Client: How does a nanobody grip a surface that mixes acidic and basic side chains with small greasy patches? That is the problem posed by the archaeal small ribosomal subunit protein eS17.

The target sequence is MGRIKQASLKRVANDLMENYGGEFTTDFDTDKFKVQEHTDVRSKKIRNRIAGYIVKVTRNKEAEERKEQESLIESSDSKPTDMEQE

The starting nanobody, numbered sequentially along its chain, is QVKLQESGGGLVQPGESLTLSCAVSVRDSSPNYLGWYRQAPGKQREMVASINRRGNIIYLDSVKGRFTVSRDNTKNTVKLQMNSLKPEDTAIYYCNALWIGDDDIVDYWGQGTQVTVSS

The predicted pose of the binder on its target:
């Protein structure tokens, strides 16, 4: 029954990402360890929830950056395959 | 029951200093996070400074080098030393204490203290 308010969870996660964002990745086990390293949260359940949210945000951020980079490549360099520009 | 009581706000001139203090009434455990937030009229509340149990500190970029947060583990008090105050620091300042339990995350807010820096 551990219902955690999403706003509170996001606050903790966003504070971690603002202060240690370069250390977080899209790998859940790595991020779980980094949450443990940068907090004194004893609850494994809560740490996993924080890490899960961080993985989600990090994946979305990397996907957005990849799309932007692919768009720039298509506009400036369009030769990699038979296919038209990506 | 958790109570937060802020003090130290007031009206000052640019360049002057203020010290805010917040006493947190707890019996058994310190908060995972203690911090200061502020809200100017027409703006969203923003974190100014946060300090965890290990002493790791986070500042809003615009206050770095001017503000210093500290906590007294014996008295469960968090303080914000505000130096070189600017008119843009004018806001209601709130103390916040956050606990992370086994199944929940709970925070408590003070009533706020007004800081006004003349323009």
């Amino acid at each position: 029954m551990g219902r955690i308010k999403q706003a509170s969870l996001k606050r903790v996660a966003n504070d971690l990402m603002e202060n240690y964002g370069g250390e977080f990745t899209t790998d859940f086990d790595t991020d779980k360890f980094k949450v443990q390293e940068h907090t004194d949260v004893r609850s494994k359940k809560i740490r996993n929830r924080i890490a899960g949210y961080i993985v989600k945000v990090t994946r979305n951020k990397e996907a957005e950056e990849r799309k932007e980079q692919e768009s720039l490549i298509e506009s400036s360099d369009s030769k990699p395959t038979d296919m038209e520009q990506e | 029951q958790v109570k937060l009581q802020e003090s130290g706000g007031g009206l000052v001139q640019p360049g002057e200093s203020l010290t805010l203090s917040c006493a947190v009434s707890v019996r058994d455990s310190s908060p995972n996070y203690l911090g200061w937030y502020r809200q100017a009229p027409g703006k969203q509340r923003e974190m100014v400074a946060s300090i965890n149990r290990r002493g790791n500190i986070i500042y809003l970029d615009s206050v770095k080098g001017r503000f210093t947060v500290s906590r007294d583990n014996t008295k469960n008090t968090v303080k914000l030393q505000m130096n070189s105050l600017k008119p843009e620091d004018t806001a209601i300042y709130y103390c916040n204490a956050l606990w992370i339990g086994d199944d929940d995350i709970v925070d408590y807010w003070g009533q706020g203290t007004q800081v006004t820096v003349s323009s």

Consultant: It has to match the charges and cover those patches without stranding polar groups. Every structure and every shift in binding discussed here comes from computation, not experiment. Replacements are always in the nanobody, and each variant is judged against the current lead, initially the starting design.

Client: What does Ile105 to Asn do in CDR3?

Consultant: It is predicted to weaken binding. Ile105 rests against the target's Ile4, Ser8, Leu9 and Ile46, whereas the variant cannot be placed reliably. Asn may fit this spot poorly, giving up nonpolar contact without compensation.

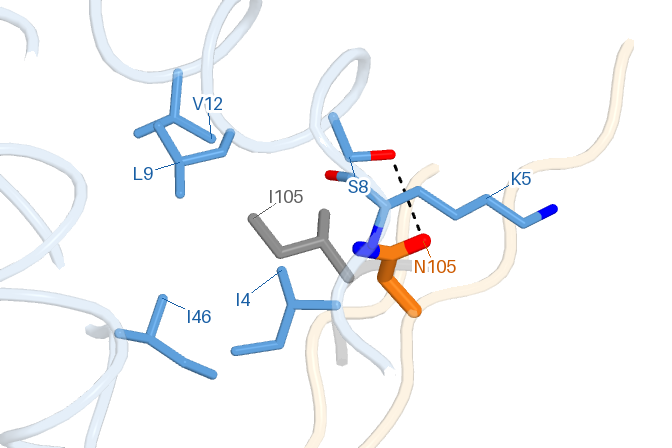
Ile105 to Asn near the target's Ile4, Ser8, Leu9 and Ile46, with the old side chain gray, the new one orange and target residues blue. These views use one predicted model apiece and draw its polar contacts as dashes; the text goes by what most predictions agree on, which may be fewer bonds.

Client: And Arg53 to Asn, in CDR2?

Consultant: Predicted binding hardly moves. Arg53 forms a salt bridge with the target's Asp40, which Asn only grazes. The bridge seems dispensable, perhaps because water competes for these charges.

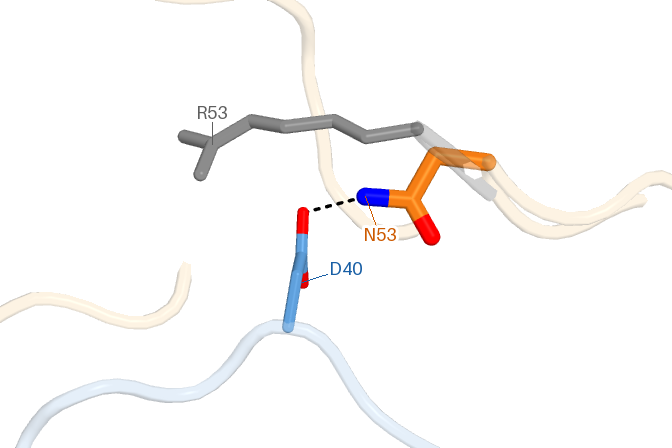
Arg53 to Asn beside the target's Asp40.

Client: Suppose Tyr33 to Phe in CDR1 comes with Arg53 to Leu?

Consultant: The pair is level with the lead by the score. Contact between position 33 and the target's Val12 fades, and the bridge to Asp40 goes. However, the binder's Arg54 now pairs with Asp40 and its Asn32 hydrogen-bonds to the target's Thr39 backbone, which may compensate.

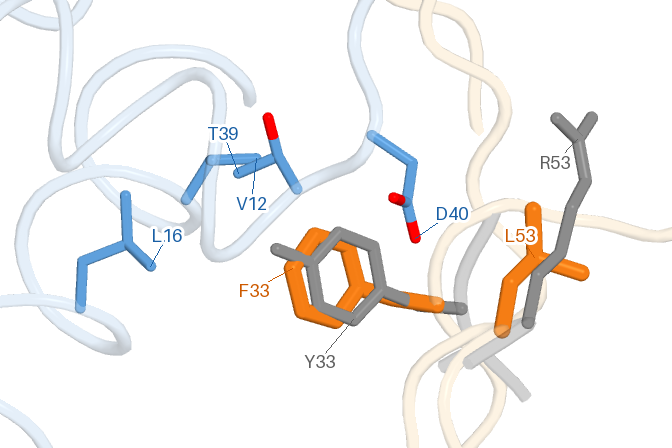
Tyr33 to Phe and Arg53 to Leu with the target's Val12, Leu16, Thr39 and Asp40.

Client: What about Ile58 to Gly in CDR2?

Consultant: It is expected neither to help nor to hurt. Both residues merely brush the target's Asp15 and Asn19, so there is apparently little to lose in this design.

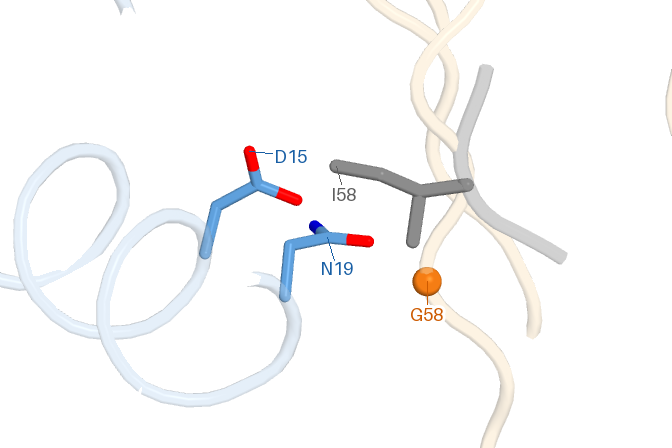
Ile58 to Gly near the target's Asp15 and Asn19.

Client: How does Arg54 to Thr fare in the same loop?

Consultant: It leaves predicted binding about the same. Arg54 hydrogen-bonds to the backbone of the target's Thr39, while the shorter Thr makes no lasting contact. That bond seems to contribute little.

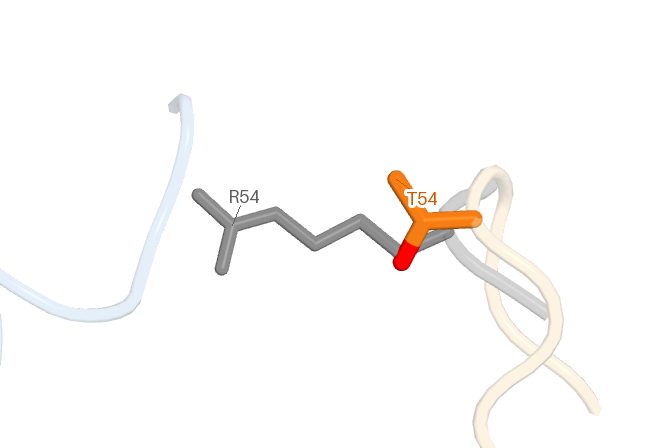
Arg54 to Thr, with the old binder laid onto the new pose and no target residue near enough to draw.

Client: And Asn96 to Asp, at the base of CDR3?

Consultant: The score is essentially unchanged. A hydrogen bond to the target's Arg11 becomes a salt bridge, but the cost of stripping water from a charged group may cancel the added attraction.

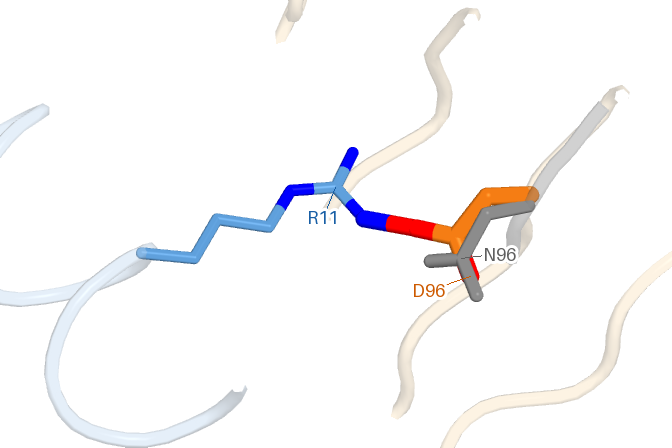
Asn96 to Asp beside the target's Arg11, with the old binder laid onto the new pose.

Client: What happens with Gly101 to Leu, Asp102 to Gly and Asp104 to Asn, all in CDR3?

Consultant: That variant is a poorer predicted binder. In the lead, the Asp102 backbone hydrogen-bonds to the target's Ser43, Gly101 skims Ser43 and Ile46, and Asp104 skims Ile4 and Ile46. The variant's position is uncertain. Relocating a glycine could reshape the loop, but no single replacement can be blamed.

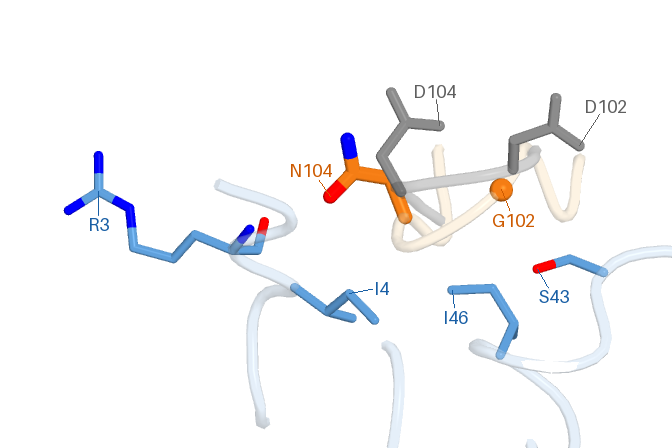
Asp102 to Gly and Asp104 to Asn, laid onto the earlier pose near the target's Arg3, Ile4, Ser43 and Ile46.

Client: Take Asn56 to Trp in CDR2, with Gly101 to Tyr and Asp107 to Asn in CDR3.

Consultant: Together they are expected to hurt badly. Asn56 only brushes the target's Tyr20, Gly101 sits lightly by Ser43 and Ile46, and Asp107 has no persistent partner. No dependable complex emerges. The large rings may lack room, though such faint contacts cannot settle the cause.

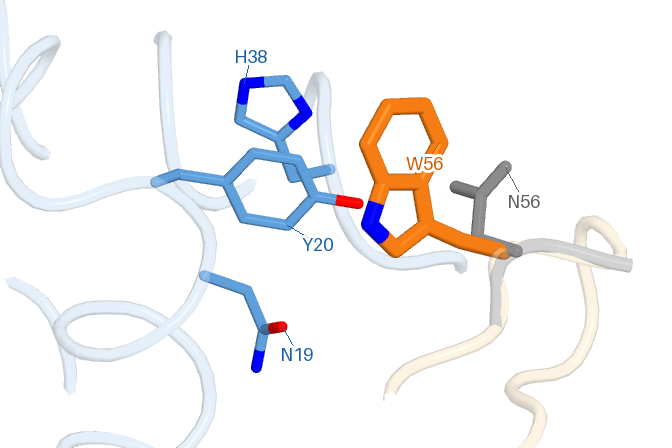
Asn56 to Trp, laid onto the earlier pose near the target's Asn19, Tyr20 and His38.

Client: How about Asp102 to Trp, Asp104 to Glu and Ile105 to Thr in CDR3?

Consultant: This combination is predicted to strengthen binding greatly, and it becomes the current lead. Trp102 keeps the backbone bond to the target's Ser43 and lies against Arg42 and Ser43. Glu104 reaches the target's Arg3, which Asp did not.

Thr105 still touches the target's Ile4 and Ser8, but gives up Leu9 and Ile46. It gains a backbone-to-backbone hydrogen bond with Arg3 and bonds to Ser8 and the Lys5 backbone. A small hydroxyl side chain plausibly suits these polar groups, although the credit belongs to the set. Elsewhere, the binder's Arg54 meets the target's His38, and its Ile100 leaves Val12.

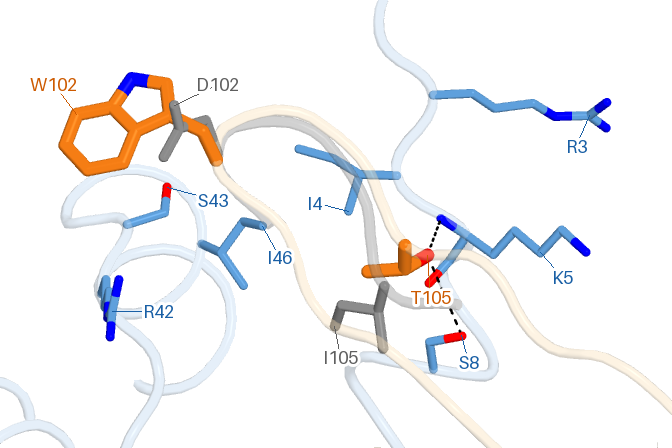
Ile105 to Thr and Asp102 to Trp with the target's Arg3, Ile4, Lys5, Ser8, Arg42 and Ser43.

Client: From there, what of Gly35 to Glu in CDR1, Ile57 to His in CDR2 and Thr105 to Trp?

Consultant: The result is far inferior by the score. Gly35 lies just within reach of the target's Arg11, and Ile57 of Asp15 and Asn19, while Thr105 holds the N-terminal segment. The variant has no trustworthy placement. Trp lacks the hydroxyl and may crowd that segment, but the other replacements could also contribute.

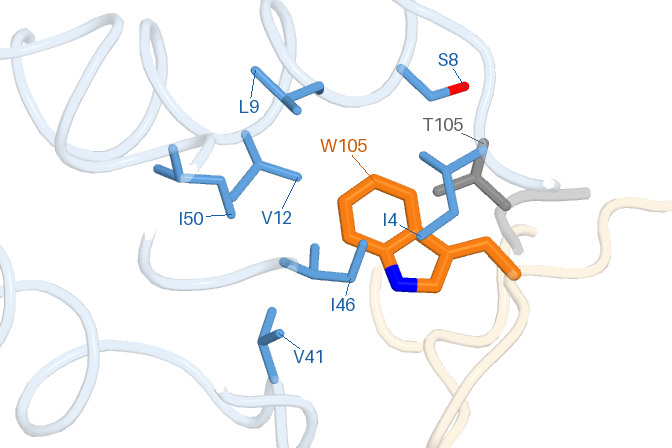
Thr105 to Trp among the target's Ile4, Ser8, Leu9, Val12, Val41, Ile46 and Ile50.

Client: And Ile58 to Lys alone?

Consultant: It is expected to hurt. In this lead, Ile58 leans on the target's Asp15 and Glu18. Lys shifts to Asn14 and Glu18, forming a salt bridge with the latter, while the binder's Tyr33 loses contact with the target's Arg11. The new charge pair apparently does not repay the lost packing.

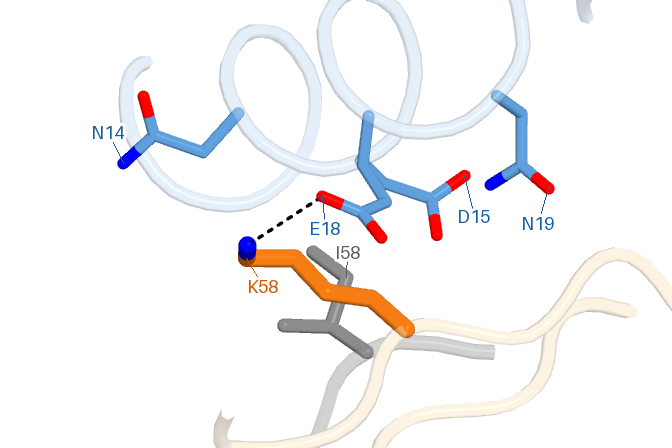
Ile58 to Lys with the target's Asn14, Asp15, Glu18 and Asn19.

Client: What do Ser50 to Tyr in CDR2 and Trp102 to Phe give?

Consultant: They give a better predicted binder, and both carry forward into the current lead. Ser50 hydrogen-bonds to the target's Arg11, whereas Tyr lies along that residue and bonds to its backbone. Phe102 retains the Ser43 contacts, with less evident contact at Arg42.

The binder's Leu98 also settles against Arg11 as its Met47 withdraws, and its Asp107 switches salt bridge from the target's Lys5 to Arg11. Enclosing that arginine more fully may explain the gain, but neither replacement is isolated.

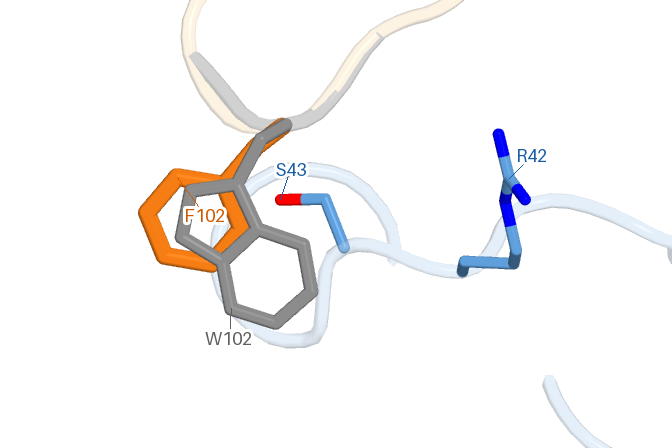
Trp102 to Phe beside the target's Arg42 and Ser43.

Client: Consider Tyr50 to Lys, Ile58 to Tyr and Thr105 to Trp.

Consultant: They are predicted to weaken binding sharply. The lead uses these positions to hold the target's Arg11, Asp15, Glu18 and N-terminal segment, and the variant cannot be positioned with confidence. Lys could repel Arg11, and either new ring could be too bulky. Trp105 again accompanies a large loss, but never appears alone.

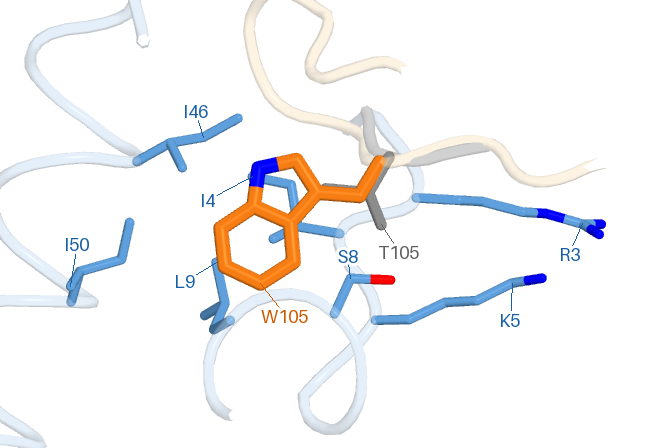
Thr105 to Trp, laid onto the earlier pose near the target's Arg3, Ile4, Lys5, Ser8, Leu9 and Ile46.

Client: What about Ile57 to Leu?

Consultant: It is inferior by the score. Ile57 grazes the target's Asn19, and Leu grazes Glu18 and Asn19, but the binder's neighboring Ile58 loses its contact with Glu18. The different branching may unsettle this stretch of CDR2.

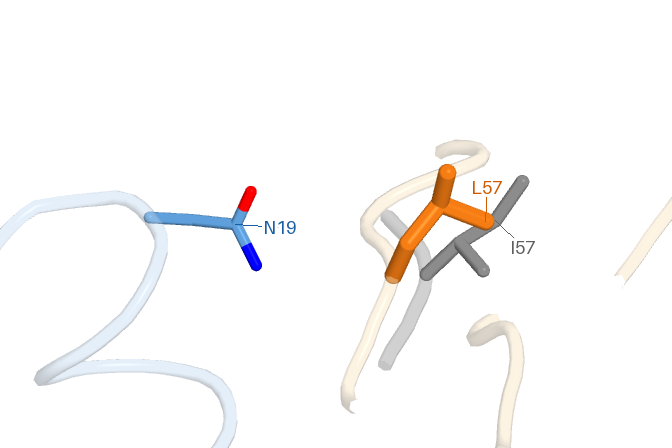
Ile57 to Leu beside the target's Asn19.

Client: And Ile57 to Leu together with Ile100 to Met in CDR3?

Consultant: That pair is a much poorer predicted binder. Besides Ile57's light touch on the target's Asn19, the lead has Ile100 nestled against Val41 and Ile46. The variant's placement is unreliable. Since Leu57 alone costs less, flexible Met probably adds to the loss by fitting that greasy patch less well.

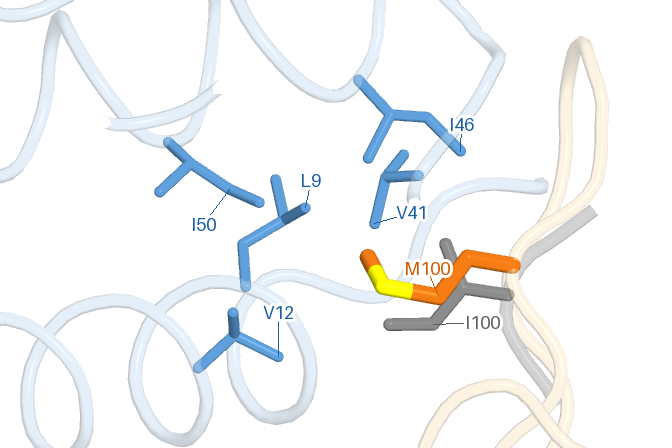
Ile100 to Met among the target's Leu9, Val12, Val41, Ile46 and Ile50.

Client: How do Asn52 to Ala in CDR2 and Thr105 to Ser compare?

Consultant: Predicted binding holds steady, so the lead stays. Ala loses Asn52's hydrogen bond to the target's Asp15, but the binder's Asn56 takes over that partner. Its Arg54 also trades a bond to the target's Glu37 backbone for contact with Asp40. Ser105 keeps the bonds to the target's Arg3, Lys5 and Ser8 while shedding Thr's packing, suggesting that the hydroxyl matters more than the methyl.

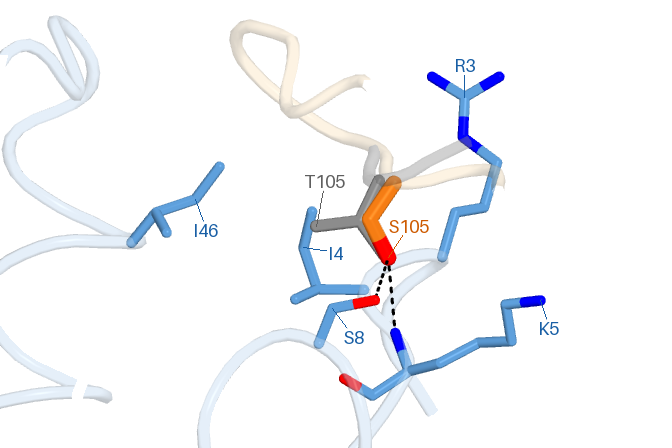
Thr105 to Ser with the target's Arg3, Ile4, Lys5, Ser8 and Ile46.

Client: And Ile58 to Val?

Consultant: This replacement is expected to help, and it joins the current lead. Val sits against the target's Asp15 and Glu18 just as Ile does. The smaller branched side chain may fit more comfortably, but the contacts do not explain the gain.

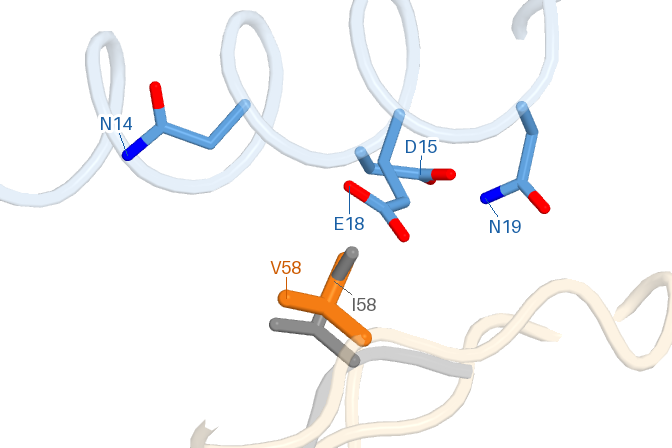
Ile58 to Val with the target's Asn14, Asp15, Glu18 and Asn19.

Client: Which design comes out best overall?

Consultant: The one carrying Tyr50, Val58, Phe102, Glu104 and Thr105. It is a far better predicted binder than the start, with a confidently modelled interface.

Its sequence is QVKLQESGGGLVQPGESLTLSCAVSVRDSSPNYLGWYRQAPGKQREMVAYINRRGNIVYLDSVKGRFTVSRDNTKNTVKLQMNSLKPEDTAIYYCNALWIGFDETVDYWGQGTQVTVSS

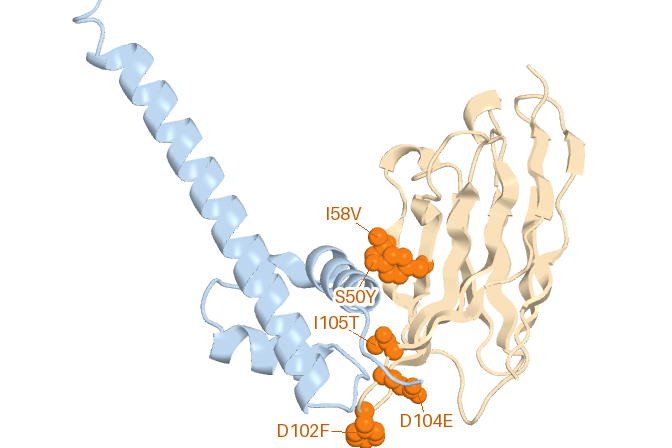
The final complex, with the target pale blue, the binder pale orange and side chains that differ from the start as orange spheres.

Client: So what does this target want from a binder?

Consultant: The predictions favor a small hydroxyl side chain at binder position 105, Thr or Ser, facing the target's Arg3, Lys5 and Ser8, with Glu104 alongside. They favor Ile100 on the target's Val41 and Ile46 patch, and an aromatic residue at 102 against Arg42 and Ser43. The target's Arg11 is surrounded by the binder's Tyr33, Tyr37, Tyr50, Asn96, Leu98 and Asp107, which offer both packing and polar partners. In CDR2, Ile57 and a compact Val58 suit the stretch from the target's Asp15 to Asn19. Several of these preferences rest on combined replacements.

The predictions argue against Asn105, Lys58, Leu57 and probably Met100. Trp105 and bulky replacements for Gly101 are suspect, though seen only in combinations. Salt bridges alone are a poor guide: losing one at 53 or adding one at 96 leaves predicted binding level, so close fit and well-placed hydrogen bonds appear to matter more.